The target is a PqqD family protein from Gammaproteobacteria.

Target sequence, which may cover only one domain: MTYINQKRKEVRTIQIEQELMLHDPAVHKVYVLNPTAVCVWDLCDGKHTIEQMVAAVSTQFDNTAQADISEDVQQTLDWFSEYGLLEKKGS

Starting nanobody, numbered sequentially along the chain rather than by an antibody scheme: QVQLVESGGGLVQPRGSLRLSCAASGFIFSYFIMSWYRQAPGKEREMVSTISRSGGSTNYSDSVKGRFTISRDNAKNTVYLHMNSLKPEDTAVYYCNADGPIRVPWGQGTQVTVSS

Modelled complex:
Amino acid sequence: MTYINQKRKEVRTIQIEQELMLHDPAVHKVYVLNPTAVCVWDLCDGKHTIEQMVAAVSTQFDNTAQADISEDVQQTLDWFSEYGLLEKKGS
Amino acid sequence: QVQLVESGGGLVQPRGSLRLSCAASGFIFSYFIMSWYRQAPGKEREMVSTISRSGGSTNYSDSVKGRFTISRDNAKNTVYLHMNSLKPEDTAVYYCNADGPIRVPWGQGTQVTVSS
């Protein structure tokens, strides 16, 4: 059974040209996501498995010979979690 | 602030050595692949070396292989480039780069000049 990752609803998103910025008002921080992280973030709705996120990233970046897409997705999720951008779930 | 600050450049004689440092701040350093790039006048920026997140795997361009060594210290949020047997062709501005979940802007770089 895989854990399902879900955005904290307080985090604001701002699209500026090709970049997506996340604003977390609770800690007054802003982050600019890279394209892989945008893809992962969009799927953090509590309904997508990590495998589904890997598939989506693989489809979006099919011109890259990335052997580590699964690792990149997992590290992106770990980063979101450590910075408090996801709902705190163990419940 | 998310940033990279390169240092350690200077003027050096051929066959000399330099150690470049890149200090990272504002992001979780251990989640990023780190690289060194360089740009000589009139040329495009080119990759010099890359190092995995843990430091366990490294790669080098053919032009520097055997002479340069990349390393990182995740406790200090720093990546290094040890440059030995320097040649005039190594003259360039050197930049570090972080590849991971957020965009990390290029720093101003550090100038390395190898006299002829």
């Amino acid at each position: 059974m895989t854990y399902i990752n879900q955005k904290r609803k307080e985090v604001r998103t701002i699209q500026i040209e090709q970049e997506l910025m996340l604003h977390d008002p609770a800690v007054h921080k802003v982050y600019v996501l890279n394209p892989t992280a945008v893809c992962v973030w969009d799927l953090c709705d509590g309904k997508h498995t990590i495998e589904q996120m890997v598939a989506a990233v693989s489809t979006q970046f099919d011109n890259t010979a990335q052997a580590d897409i699964s690792e990149d997705v997992q590290q992106t999720l770990d980063w979101f979690s450590e910075y408090g951008l996801l709902e705190k779930k163990g419940s | 602030q998310v940033q990279l600050v390169e240092s350690g450049g200077g003027l050096v004689q051929p066959r000399g050595s330099l150690r470049l440092s890149c200090a990272a701040s504002g992001f979780i350093f251990s989640y990023f692949i780190m690289s060194w790039y360089r740009q000589a006048p009139g040329k495009e920026r080119e990759m010099v070396s890359t190092i995995s997140r843990s430091g366990g795997s490294t790669n080098y361009s053919d032009s520097v292989k055997g002479r340069f060594t990349i390393s990182r210290d995740n406790a200090k949020n720093t990546v290094y480039l040890h440059m030995n047997s320097l040649k005039p062709e190594d003259t360039a501005v050197y930049y570090c780069n972080a590849d991971g979940p957020i965009r990390v802007p290029w720093g101003q770089g550090t100038q390395v000049t190898v006299s002829s």

All structures and effects described here are computed, and none has been measured by experiment.

## Candidate 1: R53S and G100L

R53S in CDR2 and G100L in CDR3 have a negative predicted effect against the starting design, which serves as the reference. There, binder Arg53 forms salt bridges with target Glu71 and Asp72, and both hydrogen-bonds to and rests against target Gln75. The backbone of binder Gly100 hydrogen-bonds to target Asn34. The candidate cannot be placed reliably on the target. Losing a positive charge beside an acidic patch or crowding the loop with leucine could each be responsible, and both edits are dropped.

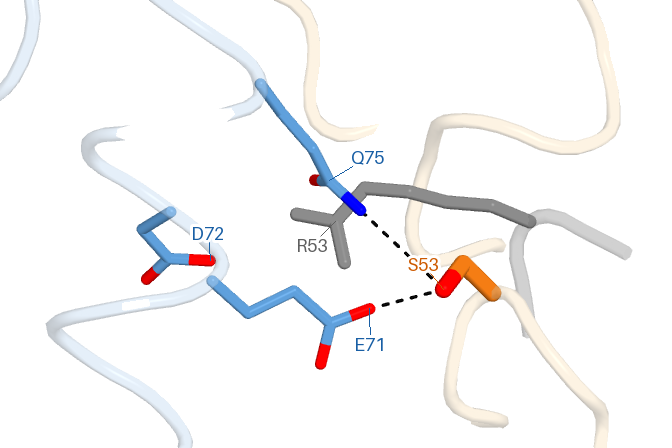
R53S near target Glu71, Asp72 and Gln75, with the old side chain in gray, the new one in orange and target residues in blue. These views use one predicted model apiece and draw its polar contacts as dashes; the text counts only contacts that most of the models share.

## Candidate 2: Y31R

For Y31R in CDR1, the predicted effect is negative. Binder Tyr31 lies against target Asp78 and Trp79 and hydrogen-bonds to target Glu82, whereas the arginine variant has no dependable binding mode. Arginine might suit the nearby acidic groups, but in this reference the aromatic ring appears to be worth more. Tyrosine stays.

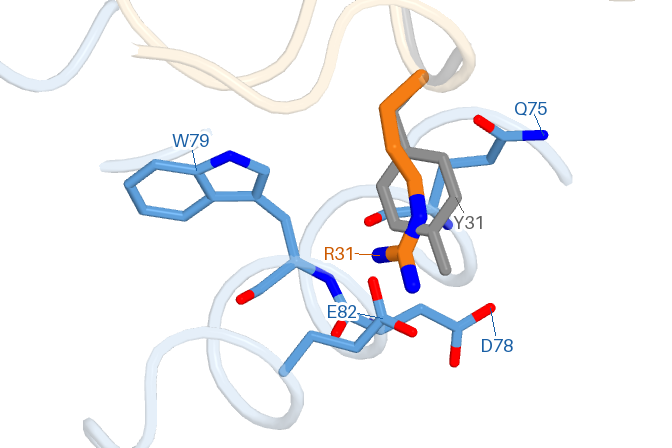
Y31R laid onto the earlier design's pose, with target Gln75, Asp78, Trp79 and Glu82.

## Candidate 3: G100T

G100T in CDR3 has a positive predicted effect and becomes the reference. Binder Thr100 keeps glycine's backbone hydrogen bond to target Asn34 and adds side-chain contact with target Trp79.

The surrounding interface shifts too. Binder Phe27 and Phe32 now meet Trp79, and binder Asp99 gains a hydrogen bond to Asn34. Binder Ile28 stops packing against target Glu82 and Tyr83, and binder Tyr31 leaves target Asp78. The benefit plausibly comes from enclosing the large tryptophan ring more fully while preserving the backbone bond.

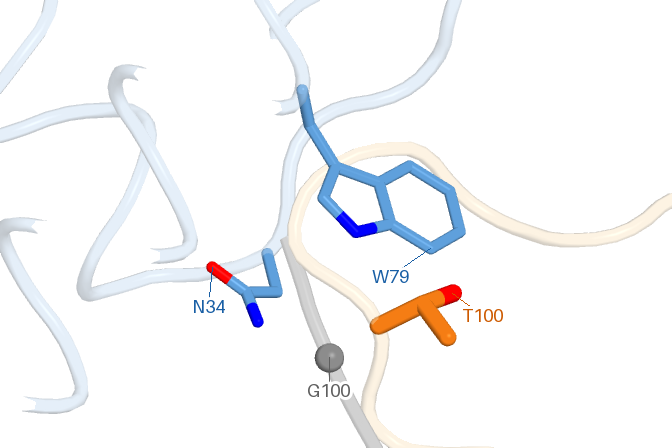
G100T with target Asn34 and Trp79.

## Candidate 4: F27L and Y31R

The predicted effect of F27L with Y31R, both in CDR1, is positive, and the pair is carried forward in the new reference. Binder Phe27 touches target Trp79, while Leu27 makes no consistent target contact. Binder Tyr31, which by now rests on target Gln75, gives way to an arginine that lies against target Glu71 and forms a salt bridge with it. Binder Phe32 also gains contact with Gln75, and binder Val104 with Trp79.

Y31R was unfavorable in candidate 2, so its value seems to depend on context. Position 31 may now be better placed to reach Glu71, although the gain cannot be assigned to either edit alone.

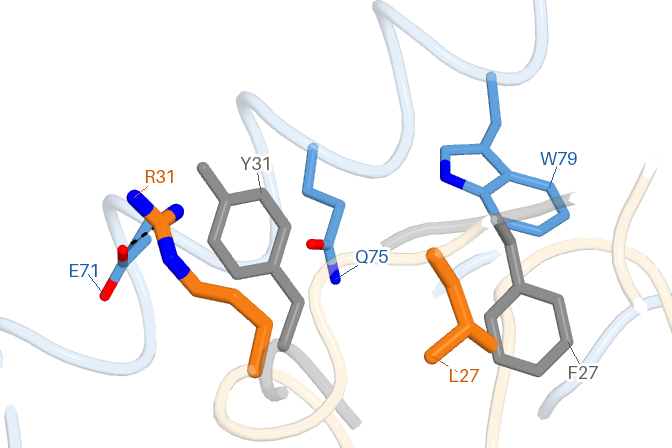
Y31R and F27L with target Glu71, Gln75 and Trp79.

## Candidate 5: R53V and I102Y

Combining R53V in CDR2 with I102Y in CDR3 gives a strongly negative predicted effect. In the reference, binder Arg53 pairs with target Asp68 and Asp72, and binder Ile102 sits against the target's aromatic Tyr31, Trp79 and Tyr83. The candidate's position on the target is uncertain. Valine cannot form salt bridges, and tyrosine may be too bulky for the aromatic cluster, but these explanations cannot be separated. Neither edit is kept.

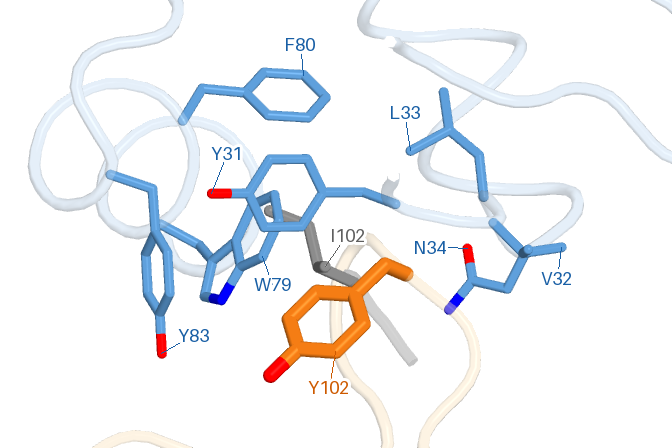
I102Y with target residues including Tyr31, Trp79, Phe80 and Tyr83.

## Candidate 6: T100S

With T100S in CDR3, the predicted effect is strongly negative, so threonine remains. Binder Thr100 bonds to target Asn34 through its backbone and touches target Trp79, but the serine variant yields no trustworthy complex. Serine lacks threonine's methyl group and branching, which may support both the packing and the loop's shape. Lost packing is unlikely to be the whole explanation, since the starting design has a defined interface with glycine here.

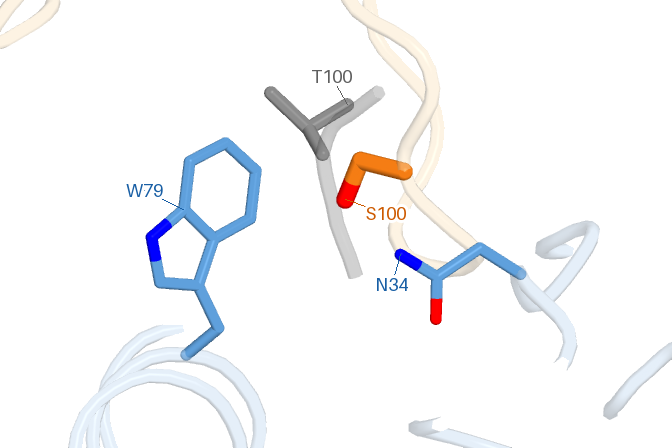
T100S laid onto the earlier design's pose, with target Asn34 and Trp79.

## Candidate 7: D99G

D99G in CDR3 is predicted to have a strongly negative effect and is discarded. Binder Asp99 hydrogen-bonds to target Asn34, and with glycine the binder has no well-defined placement. Removing the carboxylate probably costs that bond, and the added flexibility may loosen the neighboring stretch of CDR3.

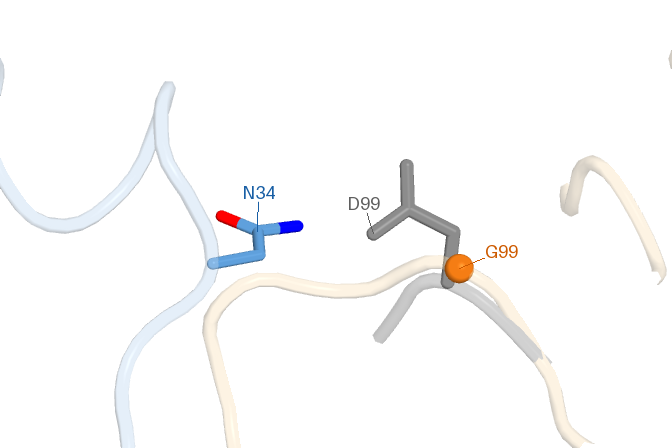
D99G laid onto the earlier design's pose, with target Asn34.

## Candidate 8: P101V

The predicted effect of P101V in CDR3 is strongly negative, leaving the reference unchanged. Binder Pro101 makes a backbone-to-backbone hydrogen bond with Asn34 in a target loop and nestles against Thr76 and Trp79 on a target helix. No reliable arrangement emerges with valine. Because valine is also small and nonpolar, the result suggests that proline's ring shape or its restraint on the backbone matters.

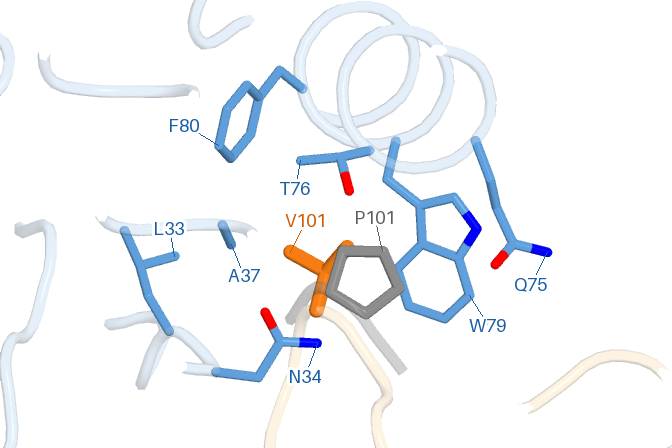
P101V with target residues including Asn34, Thr76, Trp79 and Phe80.

## Candidate 9: P101H

P101H in CDR3 produces a strongly negative predicted effect and is not retained. The modelling cannot settle on a complex, so nothing can be identified that replaces proline's contacts with target Asn34, Thr76 and Trp79. Histidine is larger and more polar, which may suit this site poorly, and like valine it releases the backbone restraint.

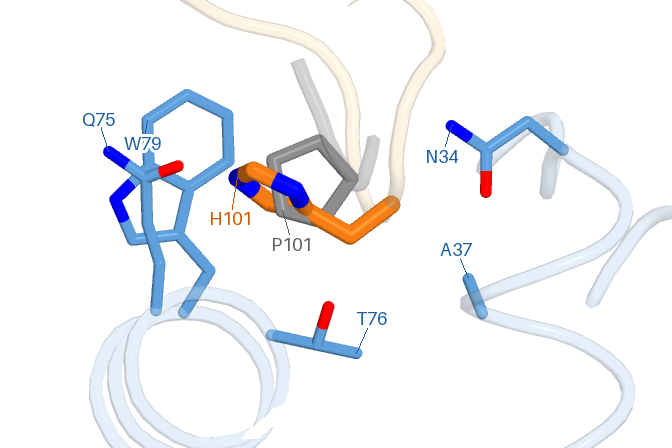
P101H with target Asn34, Ala37, Gln75, Thr76 and Trp79.

## Candidate 10: R103L

For R103L in CDR3, the predicted effect is strongly negative, and arginine stays. Binder Arg103 forms a salt bridge with target Glu19, lies along Val32 in a target strand, and shares a backbone-to-backbone hydrogen bond with that valine. The leucine variant has no clear binding mode. Leucine could in principle keep the backbone bond and some nonpolar contact, so the missing charge is a likely cause.

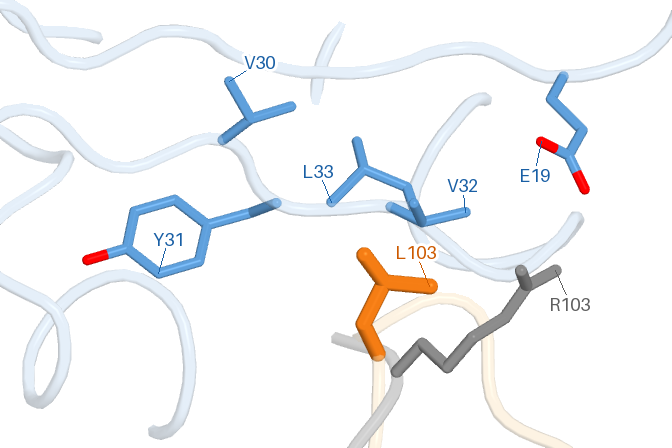
R103L laid onto the earlier design's pose, with target residues including Glu19, Tyr31 and Val32.

## Candidate 11: R103I

R103I in CDR3 has a strongly negative predicted effect and is set aside. Arginine's contacts with target Glu19 and Val32 give way to a complex too uncertain to interpret. Isoleucine generally suits strand-like backbones, yet it cannot pair with a glutamate. Together with the leucine result, this suggests that nonpolar packing is insufficient here.

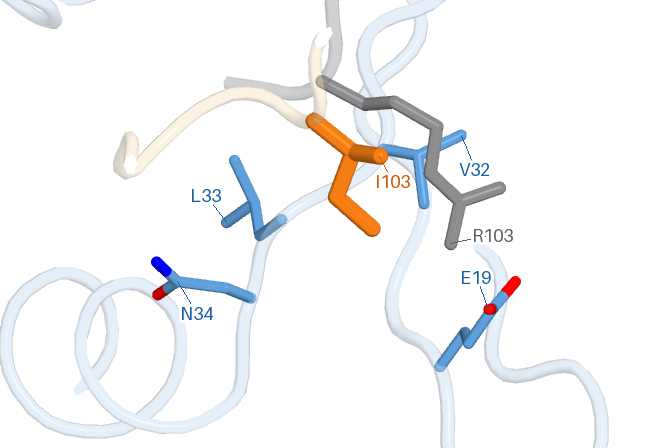
R103I with target Glu19, Val32, Leu33 and Asn34.

## Candidate 12: D99Y and T100K

When D99Y and T100K are made together in CDR3, the predicted effect is strongly negative, and neither is adopted. Binder Asp99 and Thr100 both hydrogen-bond to target Asn34, and Thr100 also touches target Trp79. The candidate cannot be positioned with any certainty. Two larger side chains may crowd this segment, and its net charge turns from negative to positive, but each edit's share is unknown.

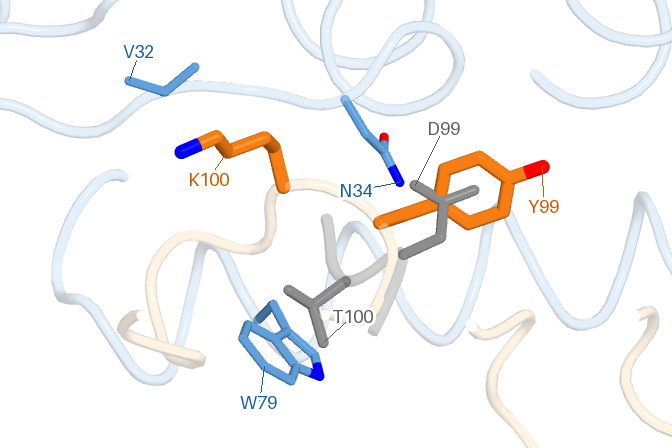
T100K and D99Y laid onto the earlier design's pose, with target Val32, Asn34 and Trp79.

## Candidate 13: F32R and R103L

The pairing of F32R in CDR1 with R103L in CDR3 has a strongly negative predicted effect and is dropped. In the reference, binder Phe32 rests on target Gln75 and Trp79, while binder Arg103 engages target Glu19 and Val32. No credible complex is obtained for the candidate. R103L alone already behaves this way, so the result says little about arginine at position 32.

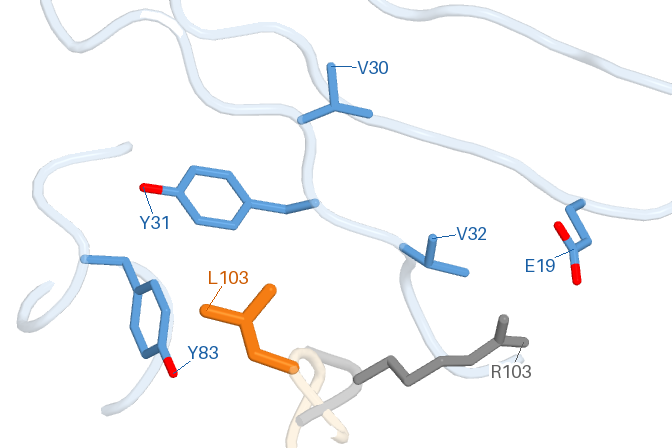
R103L laid onto the earlier design's pose, with target residues including Glu19, Val32 and Tyr83.

## Candidate 14: P101F

The predicted effect is strongly negative for P101F in CDR3, so proline is kept. Where binder Pro101 joins target Asn34, Thr76 and Trp79, phenylalanine leaves the binding geometry unresolved. An aromatic ring could stack on tryptophan but may not fit here. The similar outcomes for valine, histidine and phenylalanine point to a need for proline's compact, rigid form.

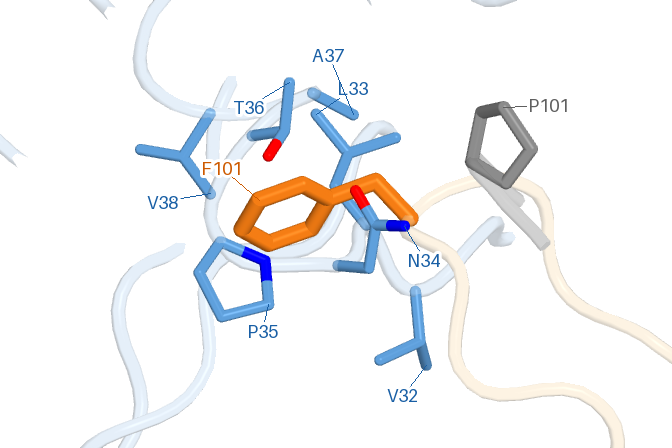
P101F with the target segment from Val32 to Val38, including Asn34.

## Candidate 15: F32M

F32M in CDR1 gives a strongly negative predicted effect and is not carried forward. Binder Phe32 touches target Gln75 and Trp79, whereas methionine keeps only the Trp79 contact. Elsewhere, binder Gln1 meets target Tyr83, binder Pro101 meets Gln75, and binder Arg31 gains a backbone hydrogen bond to Gln75. However, the salt bridge between binder Arg103 and target Glu19 disappears.

The flat phenyl ring may hold the binder in an orientation that flexible methionine does not maintain. The new contacts evidently do not offset the losses.

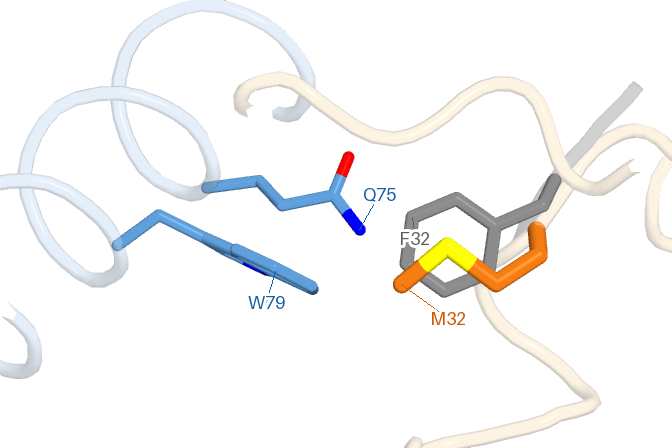
F32M with target Gln75 and Trp79.

## Candidate 16: D99S

With D99S in CDR3, the predicted effect is strongly negative, and the reference stands. Binder Asp99 hydrogen-bonds to target Asn34, while the serine variant has no dependable placement. Serine can form hydrogen bonds but is shorter and uncharged. As with glycine, the result suggests that aspartate's reach or charge is important.

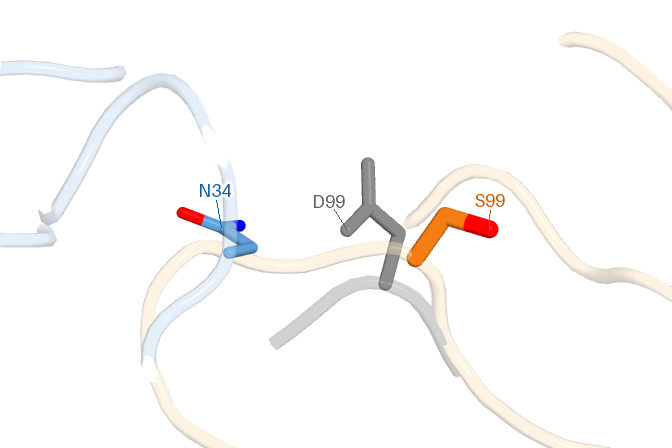
D99S laid onto the earlier design's pose, with target Asn34.

## Candidate 17: R53K

R53K in CDR2 has a positive predicted effect and enters the reference. Binder Arg53 forms salt bridges with target Asp68 and Asp72, and lysine retains only the one with Asp72. The edit preserves a positive charge facing the acidic end of this helix. Lysine's smaller tip may fit more easily, but the contacts themselves do not explain the improvement.

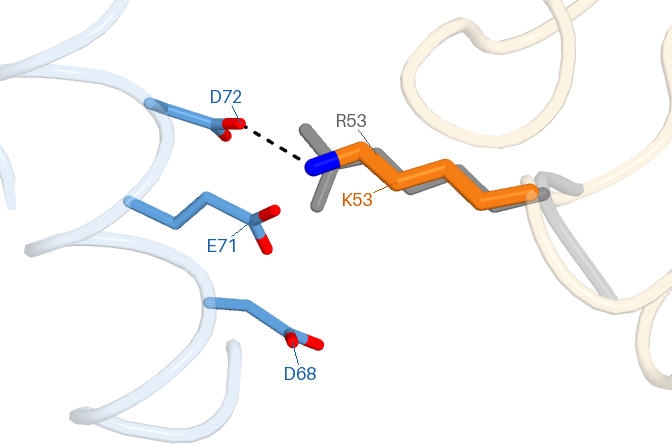
R53K with target Asp68, Glu71 and Asp72.

## Candidate 18: T100S

T100S, now made in the reference carrying Lys53, has a strongly negative predicted effect and is discarded. Binder Thr100 still bonds to target Asn34 and touches target Trp79, and the serine variant again lacks a reliable complex. The preference for threonine over serine therefore holds with either basic residue at position 53.

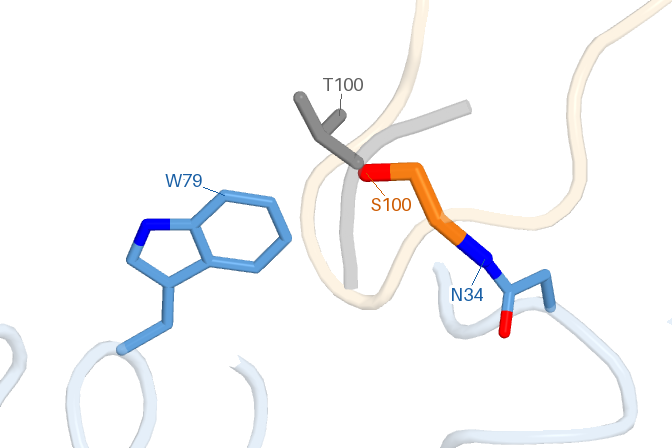
T100S with target Asn34 and Trp79.

## The resulting design

The best design is candidate 17, which carries F27L, Y31R, R53K and G100T. Their combined predicted effect relative to the start is strongly positive, and the interface is modelled with confidence.

Its sequence is: QVQLVESGGGLVQPRGSLRLSCAASGLIFSRFIMSWYRQAPGKEREMVSTISKSGGSTNYSDSVKGRFTISRDNAKNTVYLHMNSLKPEDTAVYYCNADTPIRVPWGQGTQVTVSS

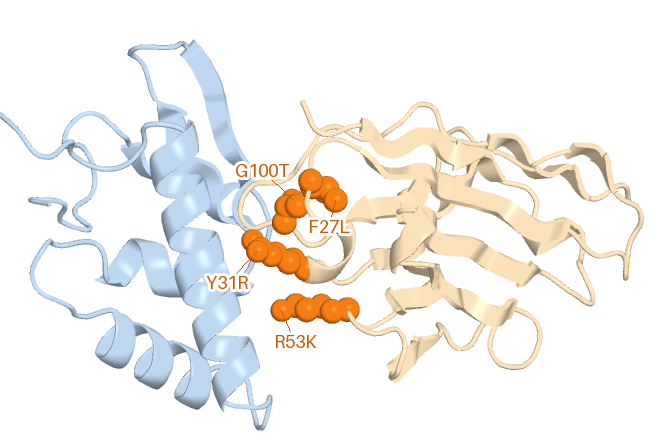
The whole final complex, with the target in pale blue, the binder in pale orange and the side chains that differ from the start as orange spheres.

## What the predictions favor

The predictions favor a binder that surrounds target Trp79 with close-fitting, largely nonpolar groups and anchors CDR3 to the backbone at target Val32 and Asn34. Binder Phe32, Thr100, Pro101, Ile102 and Val104 all touch the tryptophan. Single edits support an aromatic ring at 32, a small branched threonine at 100 and a rigid proline at 101. Ile102 also reaches target Tyr31 and Tyr83, although neither it nor Val104 is tested alone.

Around this core, the favored binder has aspartate at 99 to hydrogen-bond with target Asn34, arginine at 103 to pair with target Glu19, and a basic residue at 53 facing target Asp72, with lysine preferred to arginine. Leu27 and Arg31 are supported only as a pair in a design carrying Thr100, and neither is among the steady contacts of the final model.

The edits to avoid are those that replace Pro101, shrink Asp99, make position 103 nonpolar, or exchange Thr100 for serine or Phe32 for methionine. Removing the charge at 53 and placing long or bulky side chains at 99, 100 or 102 are also suspect, although that evidence comes only from paired edits.